Mutating an antibody against a DNA polymerase beta domain

The target, a DNA polymerase beta domain protein region from Bacillaceae: MLTSALQQRIIDVLTTKLSPWVIYLFGSYAQGSERPDSDLDLAVAAERTLEPYTLFMTGQEIASLTGKEVDLVDLKAASTVFQVQIISTGQVIYCTNENRRLQYEATVLKMYARLNEERKAILDGIKERGSIYDT

The starting antibody Fv: VH: EVKLEESGGGLVQPGRSMKLSCVASGFTFHNTLFNWVRQSPEKGLEWIAQILSLRQYPETYYSDSVKGRFTISRDDSKSSVYLQMKNLRSEDMGIYYCTWLKKFRENWGQGTSVTVSS VL: DVVMTQTPLSLPVSLGDQASISCRSSQSLVADDGNNPLHWYLQKPGQSPKLLIHRASNRASGVPDRFSGSGSGTDFTLKISRVEAEDLGVYFCSQDLTPPWTFGGGTKLELK

Predicted starting complex, target first:
Amino acid sequence: MLTSALQQRIIDVLTTKLSPWVIYLFGSYAQGSERPDSDLDLAVAAERTLEPYTLFMTGQEIASLTGKEVDLVDLKAASTVFQVQIISTGQVIYCTNENRRLQYEATVLKMYARLNEERKAILDGIKERGSIYDT
Amino acid sequence: EVKLEESGGGLVQPGRSMKLSCVASGFTFHNTLFNWVRQSPEKGLEWIAQILSLRQYPETYYSDSVKGRFTISRDDSKSSVYLQMKNLRSEDMGIYYCTWLKKFRENWGQGTSVTVSS
Amino acid sequence: DVVMTQTPLSLPVSLGDQASISCRSSQSLVADDGNNPLHWYLQKPGQSPKLLIHRASNRASGVPDRFSGSGSGTDFTLKISRVEAEDLGVYFCSQDLTPPWTFGGGTKLELK
């Protein structure tokens, strides 16, 4: 578990460098199952486009601060499946607008449901063709 | 104790191709930034290419002098970074270093020499 | 591109001297967080460059405290309080604020 003080220092780095409107802690630290060698998994969403070099260097600053390996995710660039994973298993540690966050999460879940409908159609087509050809 | 070992340099004629390799050991390849940097008497130290691996988007960047001719790539299963150099020019001659960055720690390999001569 | 200008080009010293090396950037290197992504390297003869100072004033791991960096914005200085034989070589500055990442031309620290 992160101490409140360490968590606030992480939030301060992220807000100063990236100006996010929401930060999630996810992975083992969010679930309380972390080991000493566990990665610190963080996800952010910002108004502006985040440059990958800036995101990487910000993660390295947090890694130096905490002594942990850091995986810092830009939600805007993550796949729908990965965003669902973060939303479902993560913990919000910073947010400037709760209504916006609820709308965002609803949108991601809607996109995930649509993705599953597309996969089902493909899988159903494969089953139909297989059944037709089996004797 | 991170170690970087470059290889693949040597003599090459203008217009030909060459592939450099960098084998890394002593660290986790995950969330690591790699560069190729070359050094020549004429231009000194010159950043050439960068590859970083963020979970959601692996990204490559190139200096204008090599864009379209050089390709940086990585193979995590071999702990290796590569630089494919095509259409080599005399101005590409120099010592090529592989560099690694993590947690404000930076290591350079010992370099591999590239000579472009007719 | 951000041009990094180092002075002097060559700095002859006697062992035990204090040495000072300047790096000037063509643009301000103050990042949004107030840090200066300006770095110093030493390249000893026959070796690759090694990081000495990162973000203008922070010594890299294992670097002796006789090395110090200072400066902000466009003007940066590396100081060596008492030069030892192992300090001889070429010193480079670099910036990673604005792509492309660029290096200074180097300052050779050599015996008189």

The site combines a helical stretch from P52 to S64, a strand around V70 to D74, and neighbors such as K17, D39 and E69. Antibody residues are marked HC (heavy chain) or LC (light chain) and numbered sequentially along each chain; unmarked residues are the target's. All structures and binding effects here are computed, not measured. Each trial modifies the incumbent, the best design so far, and is compared with it.

Problem: What does HC R55->L + HC K102->A + LC W101->I do to the starting design?

Solution: The modelled interface deteriorates sharply, leaving no reliable pose. HC R55 pairs with D41 and D71, HC K102 with E69, and LC W101 rests on Y53. Removing two positive charges beside these acids is a plausible cause.

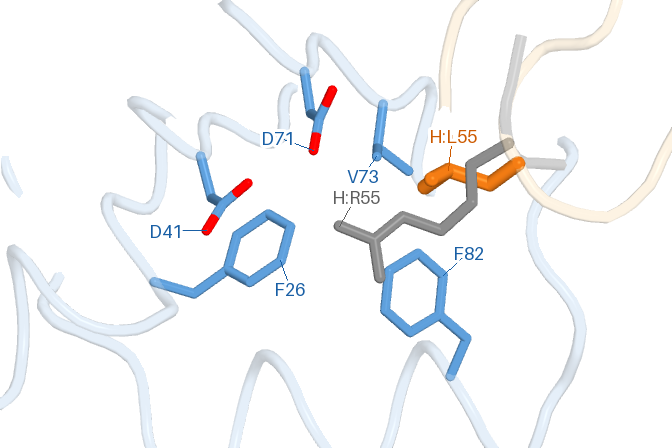
HC R55->L near target D41, D71 and F82, with the old side chain gray, the new orange and the target blue. Here and below, any dashes link polar atoms that lie close in one sampled model; some don't hold up in repeat predictions, and the text doesn't count them.

Problem: How does HC L52->N + HC L54->V fare in CDR-H2?

Solution: It badly underperforms in silico. Between them, the leucines cover P52, Y53, L55 and F56. Polar asparagine and shorter valine probably cover this hydrophobic patch less well.

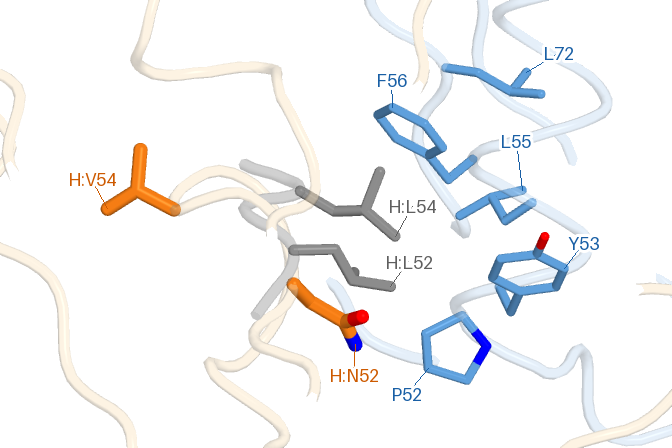
HC L52->N + HC L54->V, overlaid on the earlier pose, near target P52, Y53 and F56.

Problem: What about HC K102->R + LC D96->F?

Solution: The variant is far less likely to bind, by the model. Arginine keeps the charge that pairs with E69 but changes its geometry, while phenylalanine cannot reproduce LC D96's side-chain hydrogen bonding to Y53. Either could matter.

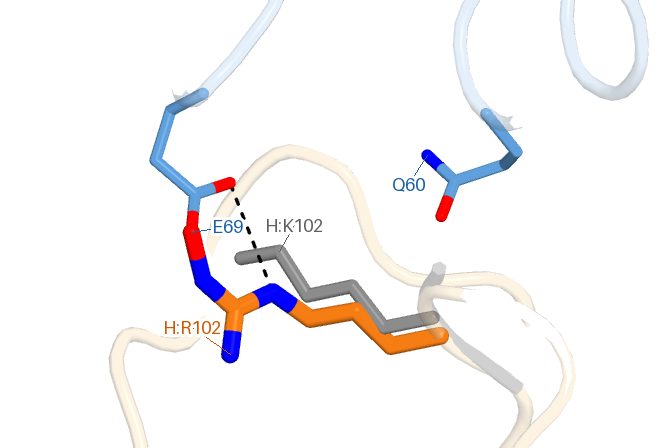
HC K102->R near target Q60 and E69.

Problem: What follows from HC L33->D + HC Q56->I + HC K102->S?

Solution: The modelled interaction gets much weaker. HC L33 lies against Y53 and F56, likely a poor home for a charge. Serine also forfeits the E69 salt bridge, and isoleucine replaces a glutamine touching V73, A77 and A78.

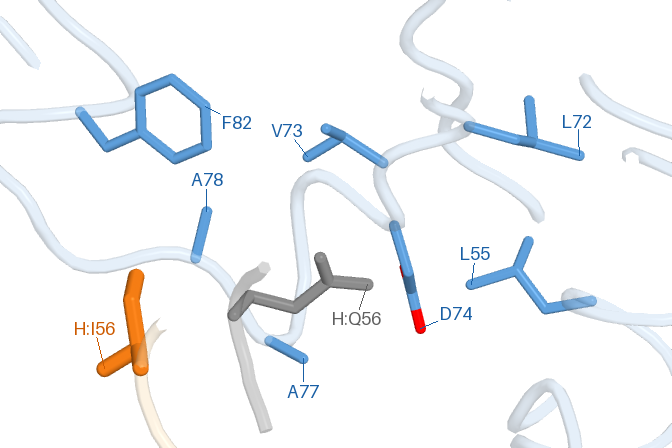
HC Q56->I, overlaid on the earlier pose, near target V73, A77 and A78.

Problem: What is the effect of HC N31->K + HC Q56->Y + LC A31->E?

Solution: The modelled interface improves, making this the incumbent. HC K31 trades a hydrogen bond to V70's backbone for a salt bridge with D39. HC Y56 meets F82 instead of V73, A77 and A78, and LC E31 pairs with K17 where alanine had no steady contact. Meanwhile, framework HC Y61 engages Y53 as LC D96 lets go. Better charge matching may help, but no mutation is isolated.

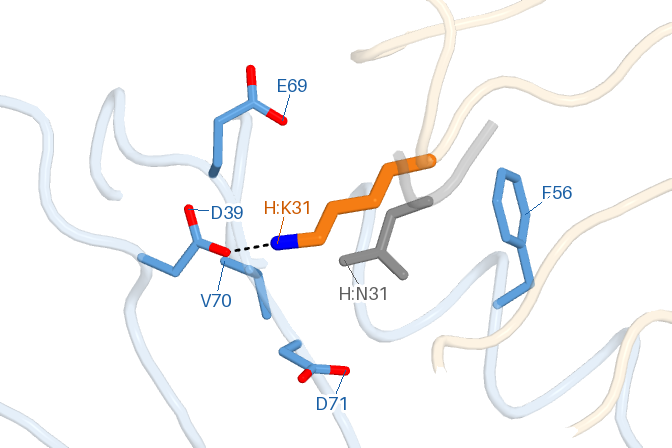
HC N31->K near target D39 and V70.

Problem: How does HC L33->K + LC D32->E compare?

Solution: It is predicted to be very harmful. LC D32 only grazes T16, so suspicion falls on the lysine, which puts a charge where leucine sits against F56.

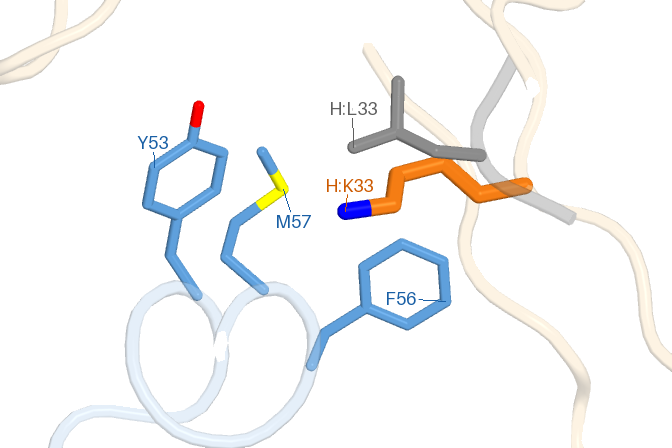
HC L33->K, overlaid on the earlier pose, near target Y53 and F56.

Problem: What happens with HC L52->N + LC P99->G?

Solution: Predicted binding gets much weaker, and the model cannot place the antibody convincingly. Both original residues touch Y53, and HC L52 also reaches F56. The replacements offer less nonpolar surface, and glycine may loosen CDR-L3.

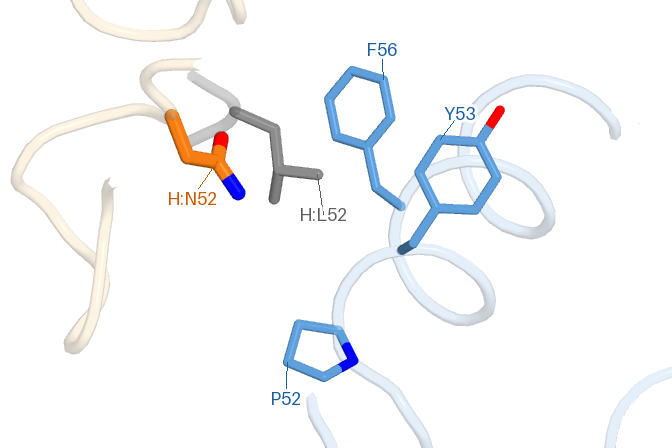
HC L52->N, overlaid on the earlier pose, near target P52, Y53 and F56.

Problem: And HC L33->Y + HC F104->H + LC P99->M?

Solution: The variant falls far behind in silico. Tyrosine may crowd F56, histidine is more polar than the ring lying along E61 and S64, and methionine lacks proline's rigidity beside Y53. Their effects cannot be separated.

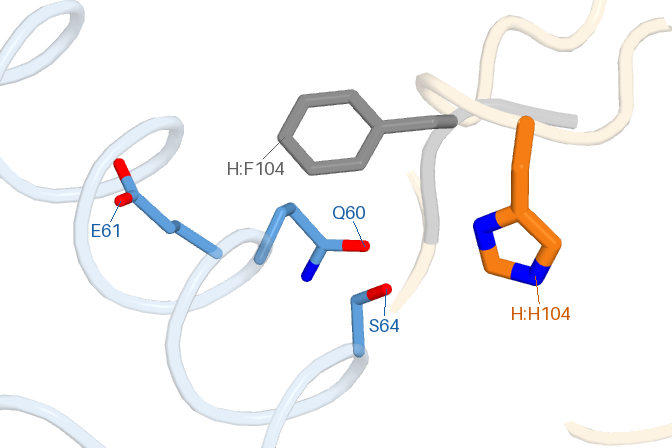
HC F104->H, overlaid on the earlier pose, near target E61 and S64.

Problem: What comes of HC T28->N + HC L101->Y + LC W101->I?

Solution: The modelled interaction gets stronger, and all three carry forward. HC L101 touched only M57, whereas tyrosine's broad ring spans F56, M57 and Q60. HC N28 gains a faint contact with E69. LC I101 gives up tryptophan's packing and hydrogen bond with Y53, and HC R55 loses D41. The wider CDR-H3 contact plausibly outweighs these losses.

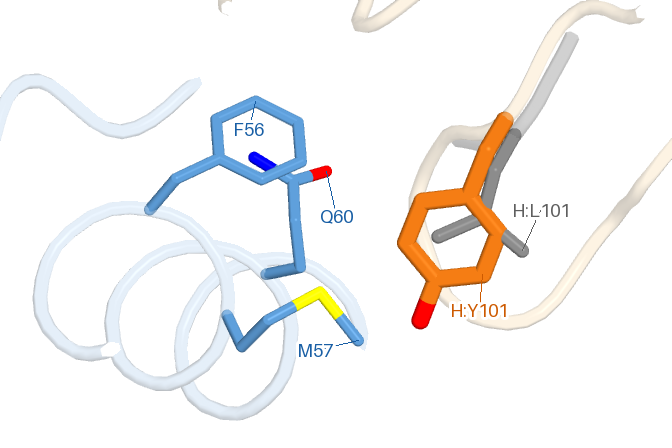
HC L101->Y near target F56, M57 and Q60.

Problem: How does the model treat HC L33->F + HC L52->W + HC Y56->F?

Solution: Its interface deteriorates severely. Larger rings may not fit where the leucines meet P52, Y53 and F56. In the incumbent, HC Y56 now lies on P52, L55 and F56 and hydrogen-bonds to L72's backbone, and phenylalanine lacks its hydroxyl.

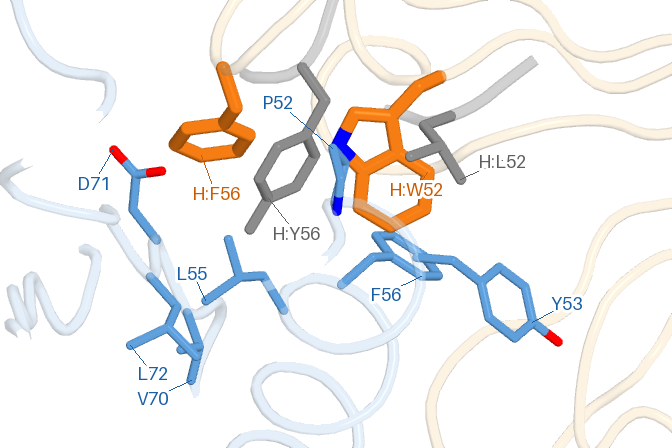
HC L52->W + HC Y56->F, overlaid on the earlier pose, near target P52, F56 and L72.

Problem: What does HC L33->S + LC E31->Q + LC D96->G bring?

Solution: Binding becomes far less likely, by the model. Serine offers little to Y53 and F56, and neutral glutamine cannot keep the K17 salt bridge. Glycine might also unsettle the LC D96 backbone, which now hydrogen-bonds to Y53.

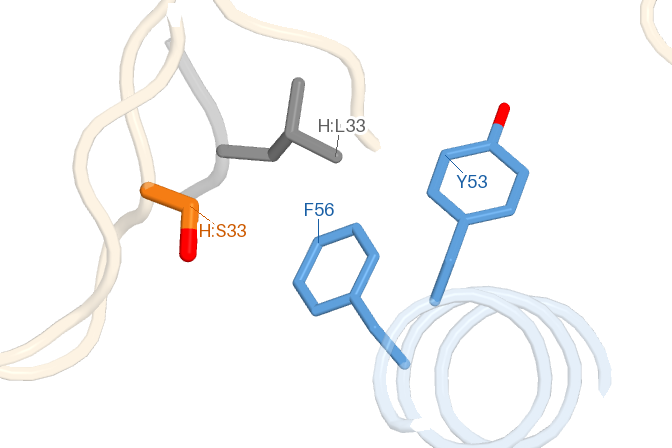
HC L33->S, overlaid on the earlier pose, near target Y53 and F56.

Problem: Where does HC K31->N + HC L33->M land?

Solution: The pair is predicted to be harmless but no better, so the incumbent stays. Asparagine exchanges the D39 salt bridge for hydrogen bonds with Q60, V70 and D71, while HC H30 picks up D39. Methionine, flexible and nonpolar, keeps F56 but loses Y53. These changes seem to balance.

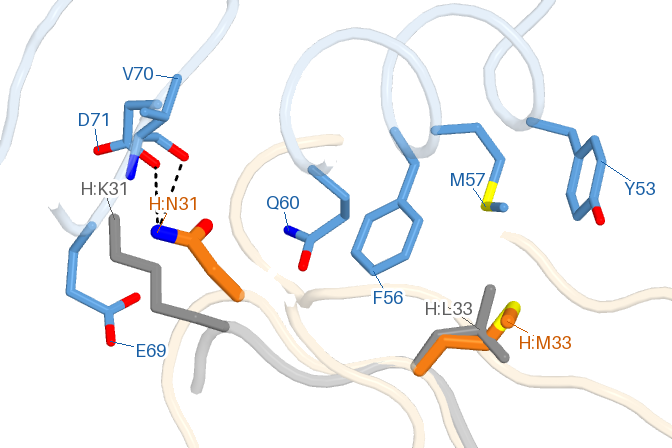
HC K31->N + HC L33->M near target F56, Q60, V70 and D71.

Problem: What about HC K103->P + HC F104->Y in CDR-H3?

Solution: The modelled interaction weakens greatly. HC K103 touches A63 and hydrogen-bonds to Q60 through its backbone. Proline, rigid and lacking an amide hydrogen, may disrupt that arrangement, though tyrosine's extra hydroxyl near E61 and S64 could contribute.

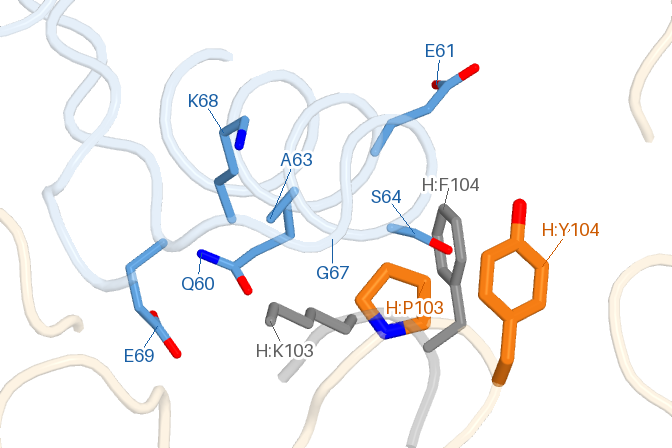
HC K103->P + HC F104->Y near target Q60, A63 and S64.

Problem: How does HC F104->S + LC E31->D perform?

Solution: It underperforms by a wide margin in silico. Serine removes the ring resting on E61 and S64, and aspartate, though still negative, may be too short for K17.

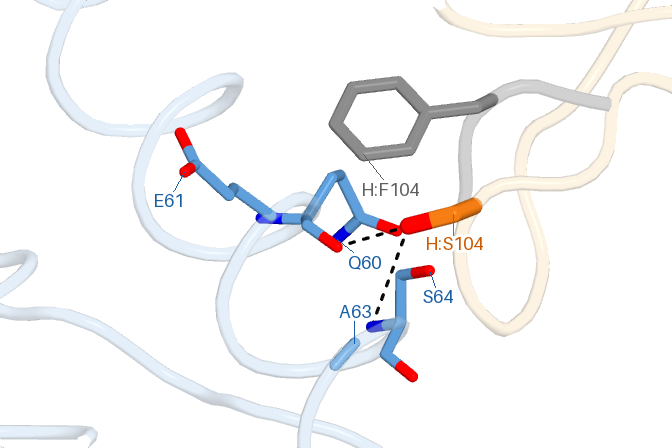
HC F104->S near target E61 and S64.

Problem: What results from HC T32->D + HC L33->I + LC E31->R?

Solution: The combination is predicted to be highly harmful. Arginine likely repels K17, glutamate's former partner. Aspartate adds charge near F56, which threonine only brushes, and isoleucine's branching may fit Y53 and F56 poorly.

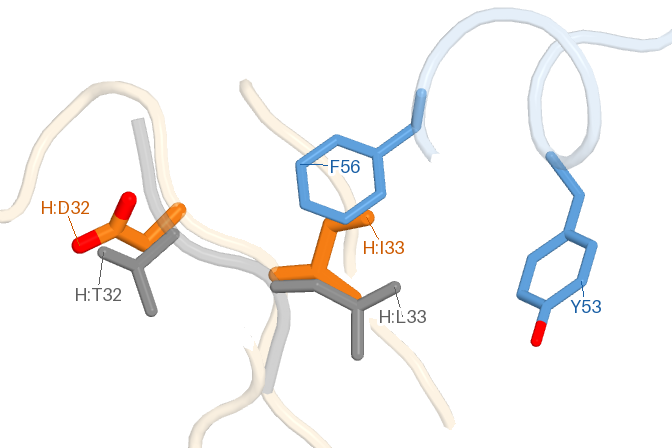
HC T32->D + HC L33->I, overlaid on the earlier pose, near target Y53 and F56.

Problem: What happens after HC Y56->M + HC E59->L + LC D32->W?

Solution: The modelled interface deteriorates drastically, with no trustworthy pose. Methionine has neither tyrosine's ring nor its hydroxyl for L72, which may explain it. The contacts say little about replacing HC E59 on P52 or LC D32 near T16.

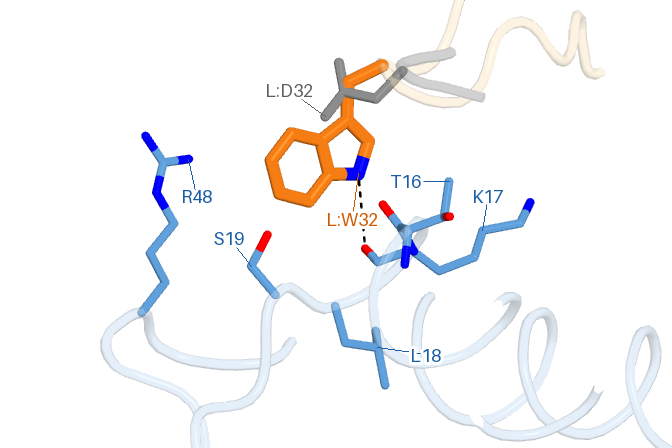
LC D32->W near target T16 and K17.

Problem: What does HC R55->N + LC D32->P do?

Solution: It outperforms the incumbent in silico and replaces it. Asparagine swaps arginine's D71 salt bridge for a hydrogen bond and gives up V73 and F82. Proline, like aspartate, scarcely reaches T16. These contacts do not explain the gain.

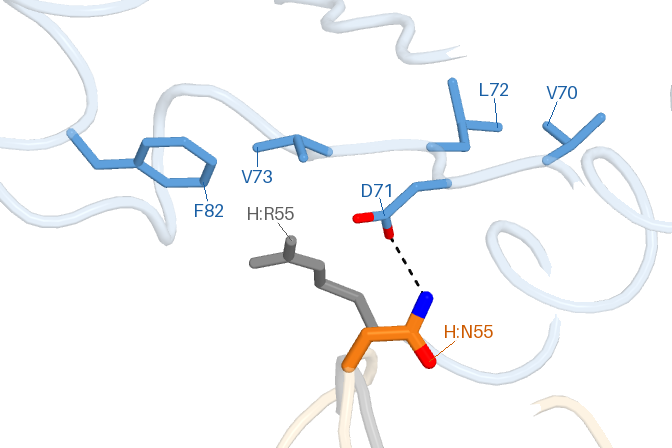
HC R55->N near target D71, V73 and F82.

That variant is the overall best, with a confidently modelled interface and far better predicted binding than the start. It carries HC T28->N + HC N31->K + HC R55->N + HC Q56->Y + HC L101->Y + LC A31->E + LC D32->P + LC W101->I.

The final sequence: VH: EVKLEESGGGLVQPGRSMKLSCVASGFNFHKTLFNWVRQSPEKGLEWIAQILSLNYYPETYYSDSVKGRFTISRDDSKSSVYLQMKNLRSEDMGIYYCTWYKKFRENWGQGTSVTVSS VL: DVVMTQTPLSLPVSLGDQASISCRSSQSLVEPDGNNPLHWYLQKPGQSPKLLIHRASNRASGVPDRFSGSGSGTDFTLKISRVEAEDLGVYFCSQDLTPPITFGGGTKLELK

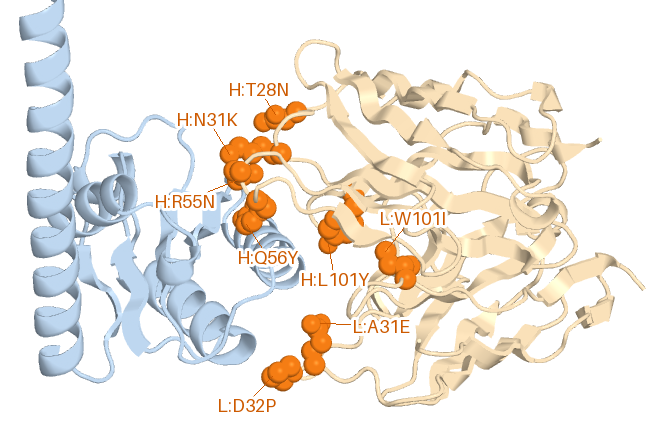
The final complex, target pale blue and antibody pale orange, with mutated side chains as orange spheres.

Since every trial combines mutations, these lessons are inferences. The predictions favor close nonpolar coverage of P52, Y53, F56 and M57, with leucines at HC 33 and HC 52 and tyrosines at HC 56 and HC 101. Methionine appears tolerable at HC 33. HC Y61 and LC P99 add contact with Y53, while HC F104 lies along E61 and S64.

Around that core, they favor matched polar partners: HC K102 for E69, LC E31 for K17, lysine or asparagine at HC 31 near D39 and V70, and asparagine at HC 55 for D71. They argue against charged, small or aromatic residues at HC 33, asparagine or tryptophan at HC 52, proline at HC 103, a positive charge facing K17, and losing the tyrosine that hydrogen-bonds to L72.